Fitting an antibody Fv to a GyrI-like domain

The starting design is an antibody Fv that the predictions cannot place on its target with any confidence. That target is a GyrI-like small molecule binding domain-containing protein from Bacillota. All structures and binding effects here are computed rather than measured.

Target: MKLEWKKQERVLYLPKNKPEIVSVPKLKFFMLDGKGNPNDQEFSDAIGVLYSLAYAVKMLPKKGLMPEGYFDYTVYPLEGVWDLAKEAQVREILDKNSLIYTIMIREPDFVTEELAEEVIKSLKIKKPHALLDNVKFDSLEEGLCLQMLHIGSYDDEPKTFSVMKDYCTQNNLKRTTKIHRRYIFLMLEKLSLIN

Starting design: VH: EVQLQQSGPELVKPGASVKISCKASGYTFTNHYMNWMKQSPEKSLEWIGEINPDSGDTTDNQKFKAKATLTVDKSSSTAYMQLKSLTSEDSAVYYCARSGFMYWGQGTSVTVSS VL: DIVLTQSPASLAVSLGQRATISCRASESVIAYTYDFLQWYQQKPGQPPKVLIYAADDLASGVPARFSGSGSGTDFSLNIHPVEEDDIAMYFCQQDKDDPLTFGGGTKLEIK

Modelled complex:
């Protein structure tokens, strides 16, 4: 079995430019927490660390290591969970320098905690980076979400969120938090819901 | 032990078709994409495409889309490549290779002559 | 398509010396700090064998006298010391973008 998320998980990853409801199952991720402006070098470094880990898993067979249950897959897209710092949230002002985020890359189900720890350890030796000490491997189950394609710059996100908010109101849906999930290179926004 | 065994050499006439096989053993056939490459003496290796042996879905090099058709038979763990409307420019050695390119077939020589 | 240009096309090196083969990509093959560039060895009558992946990572079972370097668009394969068993064709290959593409090859001979 080979998993190609673009073909086999289209509901999760191919957004429409209209709001749509999806159910997001429990998934495994390499994660990095951060604070500050996504335009800063620290954010770019964190992306690089996460992709280095993702490709280290993908390339295990080239090292002669075949994990139990291994199958070929396409490396998953970069995701992020975003929140403003507590002080900025009181004012309800979007301030990029106050953003609190977790960025993450999904891993296939054959990746165990033990394998993830081995991959992190190996990468620290081969391509050391301070952020590798902060990497977590964990699961996240979002469940019911509203998703939509965002068109435009990140500064235009309030327009997309306005459309999504109106959809929730019209359909008697409630957002669970002010935190939102972004598929950074797919331009996809997801909001967790309560029904 | 992972092995990819290709079918033997083909000597064919222009306009004909040929179907090359690549039999896999030593691993779970449906867990790894199969790739096909062309190598002629005057050109580098060229990637023809890959096939997902579980679904049958392919990703093709547009250059070869009209020339080559990739298929699989799960029950025999065998990948196939059919080349059609053969010309002298199709004379080459053709390889199958498992994704990651650690394991290659031995190659199949196709010679197109009048 | 990403074009990979190798140089030289042919290289003759004395036993025990250093061979250096270069590969230049027409556009960057780096994404998120990862270089999608491999090096292959092909001996006469044999399929290619991967030597280096990700620009500088040695494949399983490959001797340490092979090494890779470079990033983005400019890459090198280094063989030191050169042994008689190294007489072969060498190819670079990228898998950043479809279609996957190969360099034109470099023939290594012993002087």
């Amino acid at each position: 079995m080979k998993l190609e998320w673009k073909k086999q998980e289209r509901v999760l990853y191919l957004p429409k430019n209209k709001p749509e409801i999806v159910s997001v199952p429990k998934l495994k991720f390499f994660m990095l927490d951060g604070k500050g402006n996504p335009n800063d070098q620290e954010f770019s470094d964190a992306i690089g660390v996460l992709y280095s880990l993702a490709y280290a898993v993908k390339m295990l067979p080239k090292k002669g290591l075949m994990p139990e249950g291994y199958f070929d897959y396409t490396v998953y897209p970069l995701e992020g969970v975003w929140d403003l710092a507590k002080e900025a949230q009181v004012r309800e002002i979007l301030d990029k320098n106050s953003l609190i985020y977790t960025i993450m890359i999904r891993e296939p189900d054959f990746v165990t905690e033990e394998l993830a720890e081995e991959v992190i350890k190996s990468l620290k030796i081969k391509k050391p980076h301070a952020l590798l000490d902060n990497v977590k491997f964990d699961s996240l189950e979002e469940g019911l979400c509203l998703q939509m394609l965002h068109i435009g710059s990140y500064d235009d996100e309030p327009k997309t969120f306005s459309v999504m908010k109106d959809y929730c109101t019209q359909n008697n849906l409630k957002r669970t938090t002010k935190i939102h999930r972004r598929y950074i290179f797919l331009m996809l926004e997801k909001l967790s819901l309560i029904n | 032990e992972v092995q990819l065994q290709q079918s033997g050499p083909e000597l064919v006439k222009p306009g004909a078709s040929v179907k090359i096989s690549c039999k896999a053993s030593g691993y779970t056939f449906t867990n790894h994409y199969m790739n096909w490459m062309k190598q002629s003496p005057e050109k580098s290796l060229e990637w023809i495409g890959e096939i997902n042996p579980d679904s049958g879905d392919t990703t093709d090099n547009q250059k070869f889309k009209a020339k080559a058709t990739l298929t699989v038979d799960k029950s025999s763990s065998t990948a196939y490549m059919q080349l059609k409307s053969l010309t002298s420019e199709d004379s080459a050695v053709y390889y199958c290779a498992r994704s990651g390119f650690m394991y290659w077939g031995q190659g199949t020589s196709v010679t197109v002559s009048s | 398509d990403i074009v990979l240009t190798q140089s030289p096309a042919s290289l003759a090196v004395s036993l025990g010396q250093r061979a250096t083969i270069s590969c230049r990509a027409s556009e960057s093959v780096i994404a998120y700090t990862y270089d999608f560039l491999q090096w292959y060895q092909q001996k006469p009558g044999q399929p290619p064998k991967v030597l280096i992946y990700a620009a500088d990572d040695l494949a399983s079972g490959v001797p340490a006298r092979f090494s890779g370097s470079g990033s983005g668009t400019d890459f090198s394969l280094n063989i030191h010391p050169v042994e008689e068993d190294d007489i072969a064709m060498y190819f670079c290959q990228q898998d950043k973008d479809d279609p996957l593409t190969f360099g034109g090859g470099t023939k290594l001979e012993i002087k």

H: and L: mark the binder's heavy and light chains, each numbered sequentially, and target residues have no prefix. Each variant is built on and compared with the parent, the best design so far.

With H:H32F/L:Y53A in place, the binder is predicted to bind better, and a definite pose appears. H:F32, in CDR-H1, rests against M66, Y70 and D72 in a target loop, while the framework residue L:A53 meets K62. Phenylalanine plausibly suits this partly hydrophobic patch, and alanine may make room for the lysine, though their effects cannot be separated. This becomes the parent.

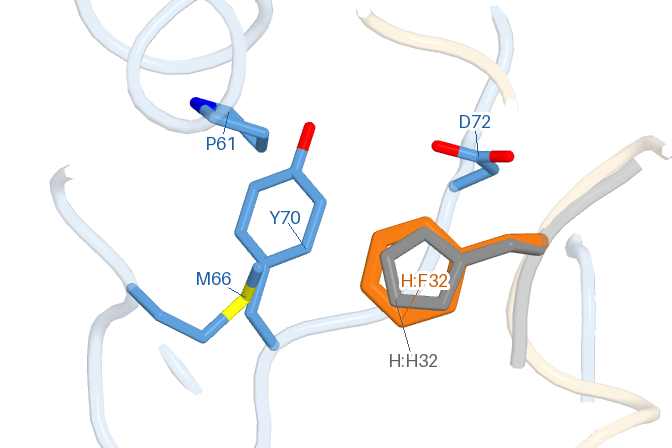
H:H32F near P61, M66, Y70 and D72, with the old side chain gray, the new one orange and target residues blue. Dashes in these pictures mark polar contacts in a single prediction; the text goes by what most predictions agree on, which may be fewer bonds.

Predicted binding with H:N31D/H:Y33K worsens sharply, and the pose becomes uncertain. In the parent, H:N31 hydrogen-bonds to the backbone of M1, Y70 and D72, while H:Y33 lies against K2 and bonds to E4 and the backbone of D72. Aspartate lacks asparagine's side-chain hydrogen-bond donor and brings negative charge near D72, which could explain the loss.

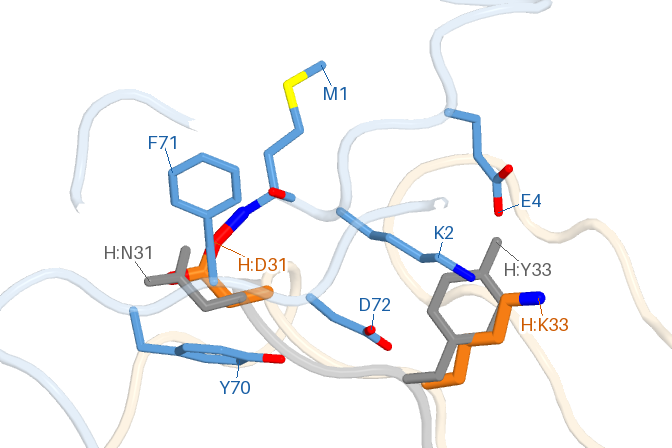
H:N31D/H:Y33K with M1, K2, E4, Y70, F71 and D72.

Computed affinity following H:D54E/L:Y32R turns out lower, with no reliable placement. H:D54 in CDR-H2 only grazes M1 and Q8, but L:Y32 in CDR-L1 leans on the helical residues I47 and Y51. A charged arginine may suit that surface less well than a ring.

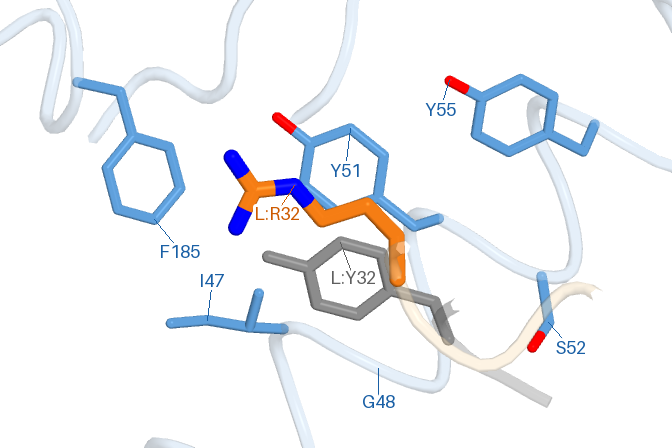
L:Y32R near I47, G48, Y51, S52 and Y55.

With L:I30N/L:F36K in place, the binder is expected to bind far worse, and its position is unresolved. Within CDR-L1, L:I30 has no consistent target contact, whereas L:F36 nestles against Y55 and M59. Putting a charge on that hydrophobic helix face is the likelier problem.

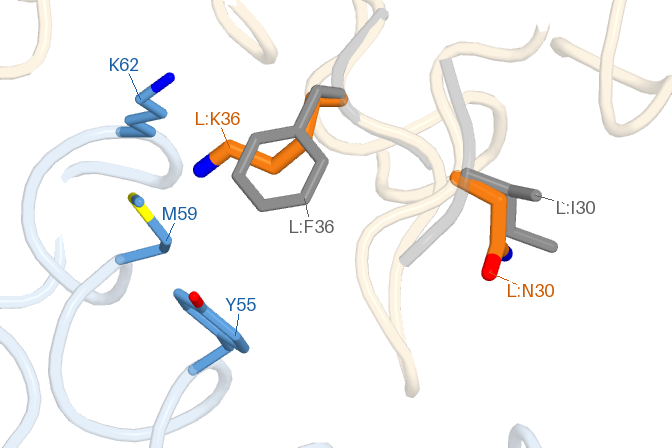
L:F36K/L:I30N laid onto the parent's pose, near Y55, M59 and K62.

Modelled binding with H:N52L/L:D35Y falls steeply, leaving no dependable pose. H:N52 in CDR-H2 merely brushes K2, as L:D35 in CDR-L1 does K127. Such light contacts do not explain the size of the loss.

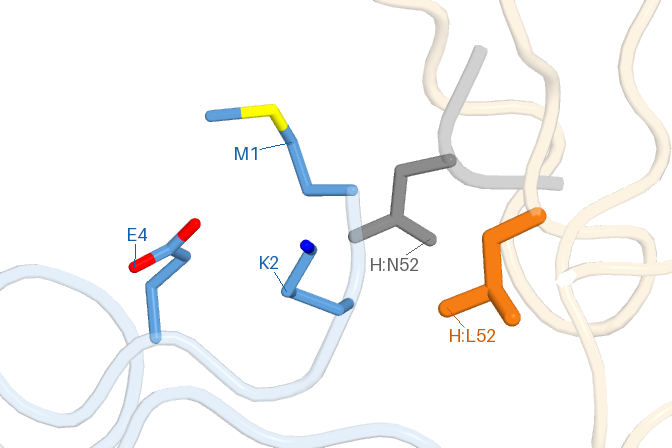
H:N52L beside M1, K2 and E4.

Predicted affinity following H:D57S/L:F36V turns out much lower, again without a settled pose. Serine cannot keep the salt bridge from H:D57 in CDR-H2 to K7. Valine is hydrophobic but may be too short to cover Y55 and M59 as L:F36 does.

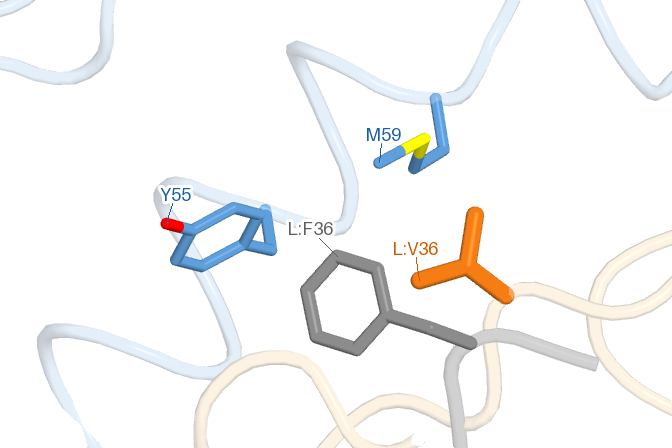
L:F36V beside Y55 and M59.

With H:Y33N/L:A53E in place, the binder is predicted to bind far worse and cannot be placed reliably. Asparagine may not reach K2 and E4 as the tyrosine does. Glutamate could in principle pair with K62, but may crowd a spot where alanine fits.

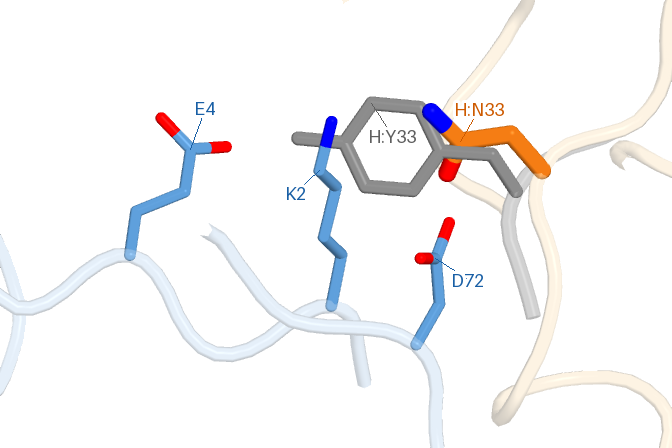
H:Y33N near K2, E4 and D72.

Computed binding with H:F32Y/H:Y33K improves. The ring at H:32 keeps Y70 and trades M66 and D72 for P61, while H:V2 in the framework picks up M66. H:K33 retains the backbone hydrogen bond to D72, though backbone bonds from H:N31 to M1 and from L:Y32 to S52 disappear. Since lysine is tolerated here, H:N31D looks the likelier cause of the earlier drop, although H:32 also differs. This is the new parent.

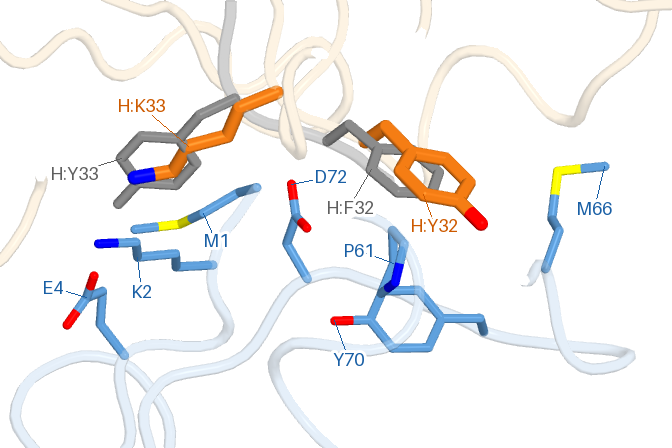
H:F32Y/H:Y33K with K2, E4, P61, M66, Y70 and D72.

Modelled affinity following H:Y32I/L:D57N turns out far lower, and the pose is in doubt. Isoleucine removes the ring lying against P61 and Y70. In CDR-L2, asparagine removes the charge with which L:D57 forms salt bridges to K63 and K126. Either loss could be responsible.

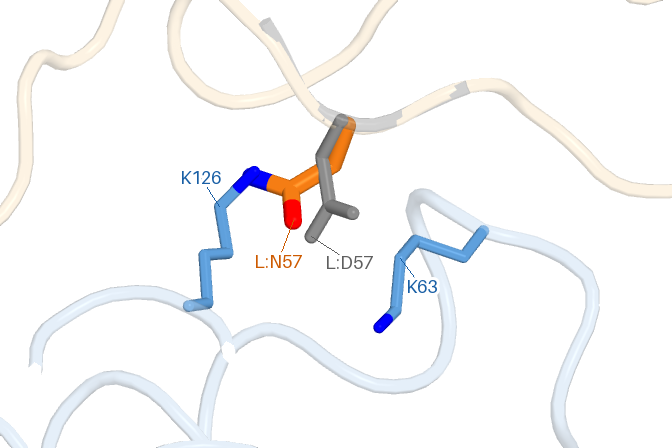
L:D57N laid onto the parent's pose, near K63 and K126.

With H:G100H in place, the binder is expected to bind better. Glycine in CDR-H3 only skims P61 and K62. Histidine fits against M59, P61 and K62 and hydrogen-bonds to Y70 and D72, so its polar ring appears to fill a gap between the target's helix and loop. Elsewhere, L:T33 swaps a backbone hydrogen bond to K127 for packing against it. This lone substitution is carried forward.

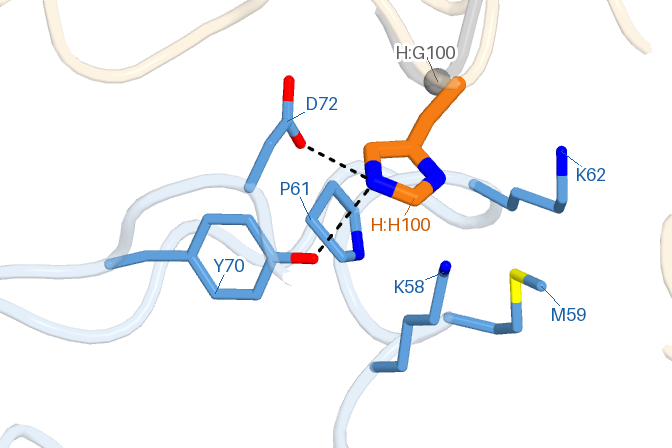
H:G100H among K58, M59, P61, K62, Y70 and D72.

Predicted binding with H:K33Y holds, and the parent stays. Lysine forms a salt bridge with E4 but sits near the like-charged K2, whereas tyrosine hydrogen-bonds to E4 and rests against K2. Both keep their contacts with D72. The trade looks even, hinting that H:F32Y drove the earlier paired gain.

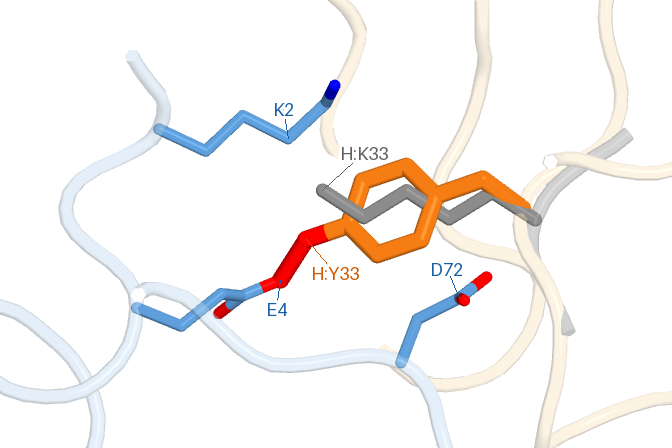
H:K33Y with K2, E4 and D72.

Computed affinity following H:D57A turns out essentially unchanged, so the parent is kept. The salt bridge to K7 goes and nothing replaces it. That bridge seems dispensable, which points to L:F36V as the costlier half of H:D57S/L:F36V.

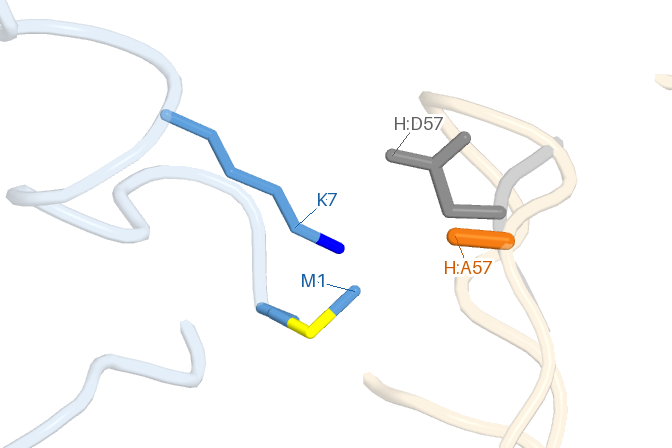
H:D57A near M1 and K7.

With H:Y32D/H:H100S in place, the binder is predicted to bind far worse. Aspartate gives up the ring's contacts and puts negative charge beside D72, while serine keeps only P61 of histidine's partners. H:K33 also loses its hold on D72, and H:V2 leaves M66. A new backbone hydrogen bond from H:S99 to K62 apparently cannot compensate.

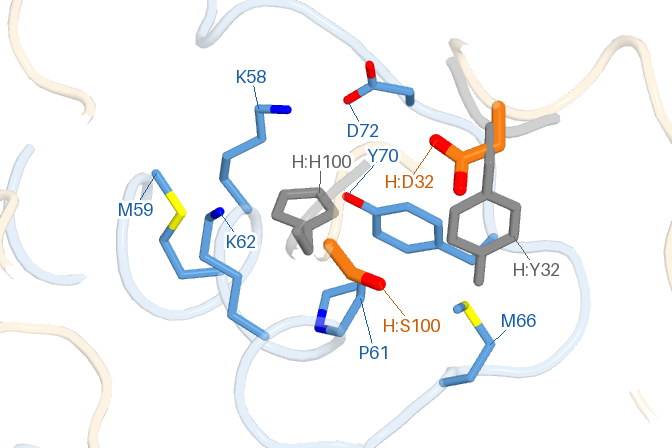
H:H100S/H:Y32D with M59, P61, K62, M66, Y70 and D72.

Modelled binding with L:Y32H/L:L58I stays about level, and neither substitution is kept. Histidine holds on to Y51 and exchanges I47 and G48 for Y55, suggesting that a smaller ring can serve on this helix. In CDR-L2, L:58 only grazes K63 as either residue. Packing of H:K33 against D72 and L:T33 against K127 is lost at little apparent cost.

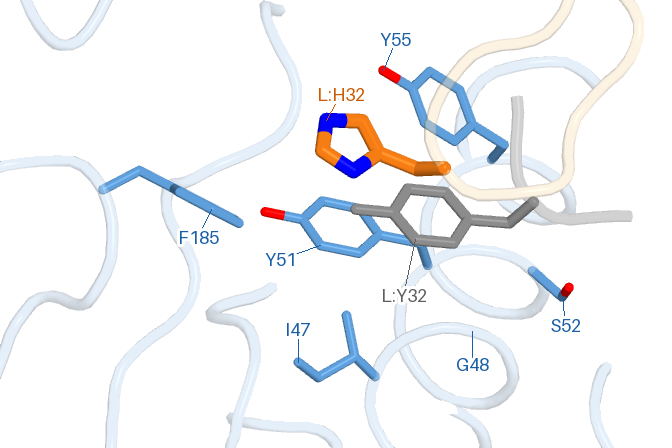
L:Y32H near I47, G48, Y51, S52 and Y55.

The best design overall differs from the start by H:H32Y/H:Y33K/H:G100H/L:Y53A. It is predicted to bind far better than the starting Fv, with moderate confidence in its modelled interface.

Final design: VH: EVQLQQSGPELVKPGASVKISCKASGYTFTNYKMNWMKQSPEKSLEWIGEINPDSGDTTDNQKFKAKATLTVDKSSSTAYMQLKSLTSEDSAVYYCARSHFMYWGQGTSVTVSS VL: DIVLTQSPASLAVSLGQRATISCRASESVIAYTYDFLQWYQQKPGQPPKVLIAAADDLASGVPARFSGSGSGTDFSLNIHPVEEDDIAMYFCQQDKDDPLTFGGGTKLEIK

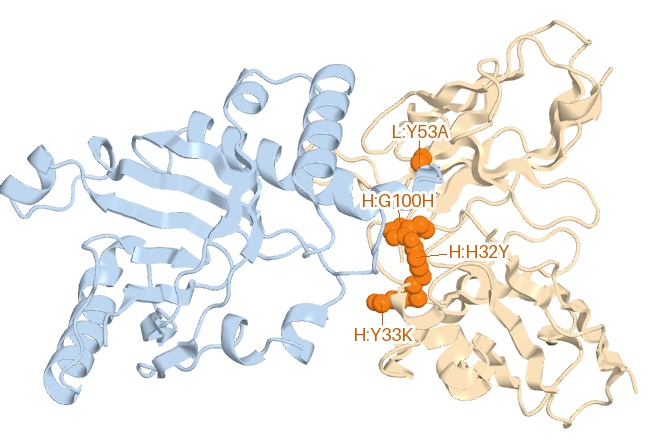
The final complex, with the target pale blue, the binder pale orange and side chains that differ from the start as orange spheres.

The predictions favor a binder that grips the target's Y70 to D72 loop and the neighboring helical surface together. The clearest evidence supports histidine at H:100, where it can both pack and hydrogen-bond. The other preferences rest mostly on paired substitutions: tyrosine at H:32 against P61 and Y70, asparagine at H:31 for the loop backbone, phenylalanine at L:36 over Y55 and M59, a ring at L:32 against Y51, a small residue at L:53 beside K62, and aspartate at L:57 facing K63 and K126. H:33 accepts lysine or tyrosine, and H:57 can do without its charge.

The models argue against negative charge at H:31 or H:32 near D72, against swapping the contacting rings for charged or short side chains, and against changing H:N52 and L:D35 together to bulkier residues, however lightly they touch the target.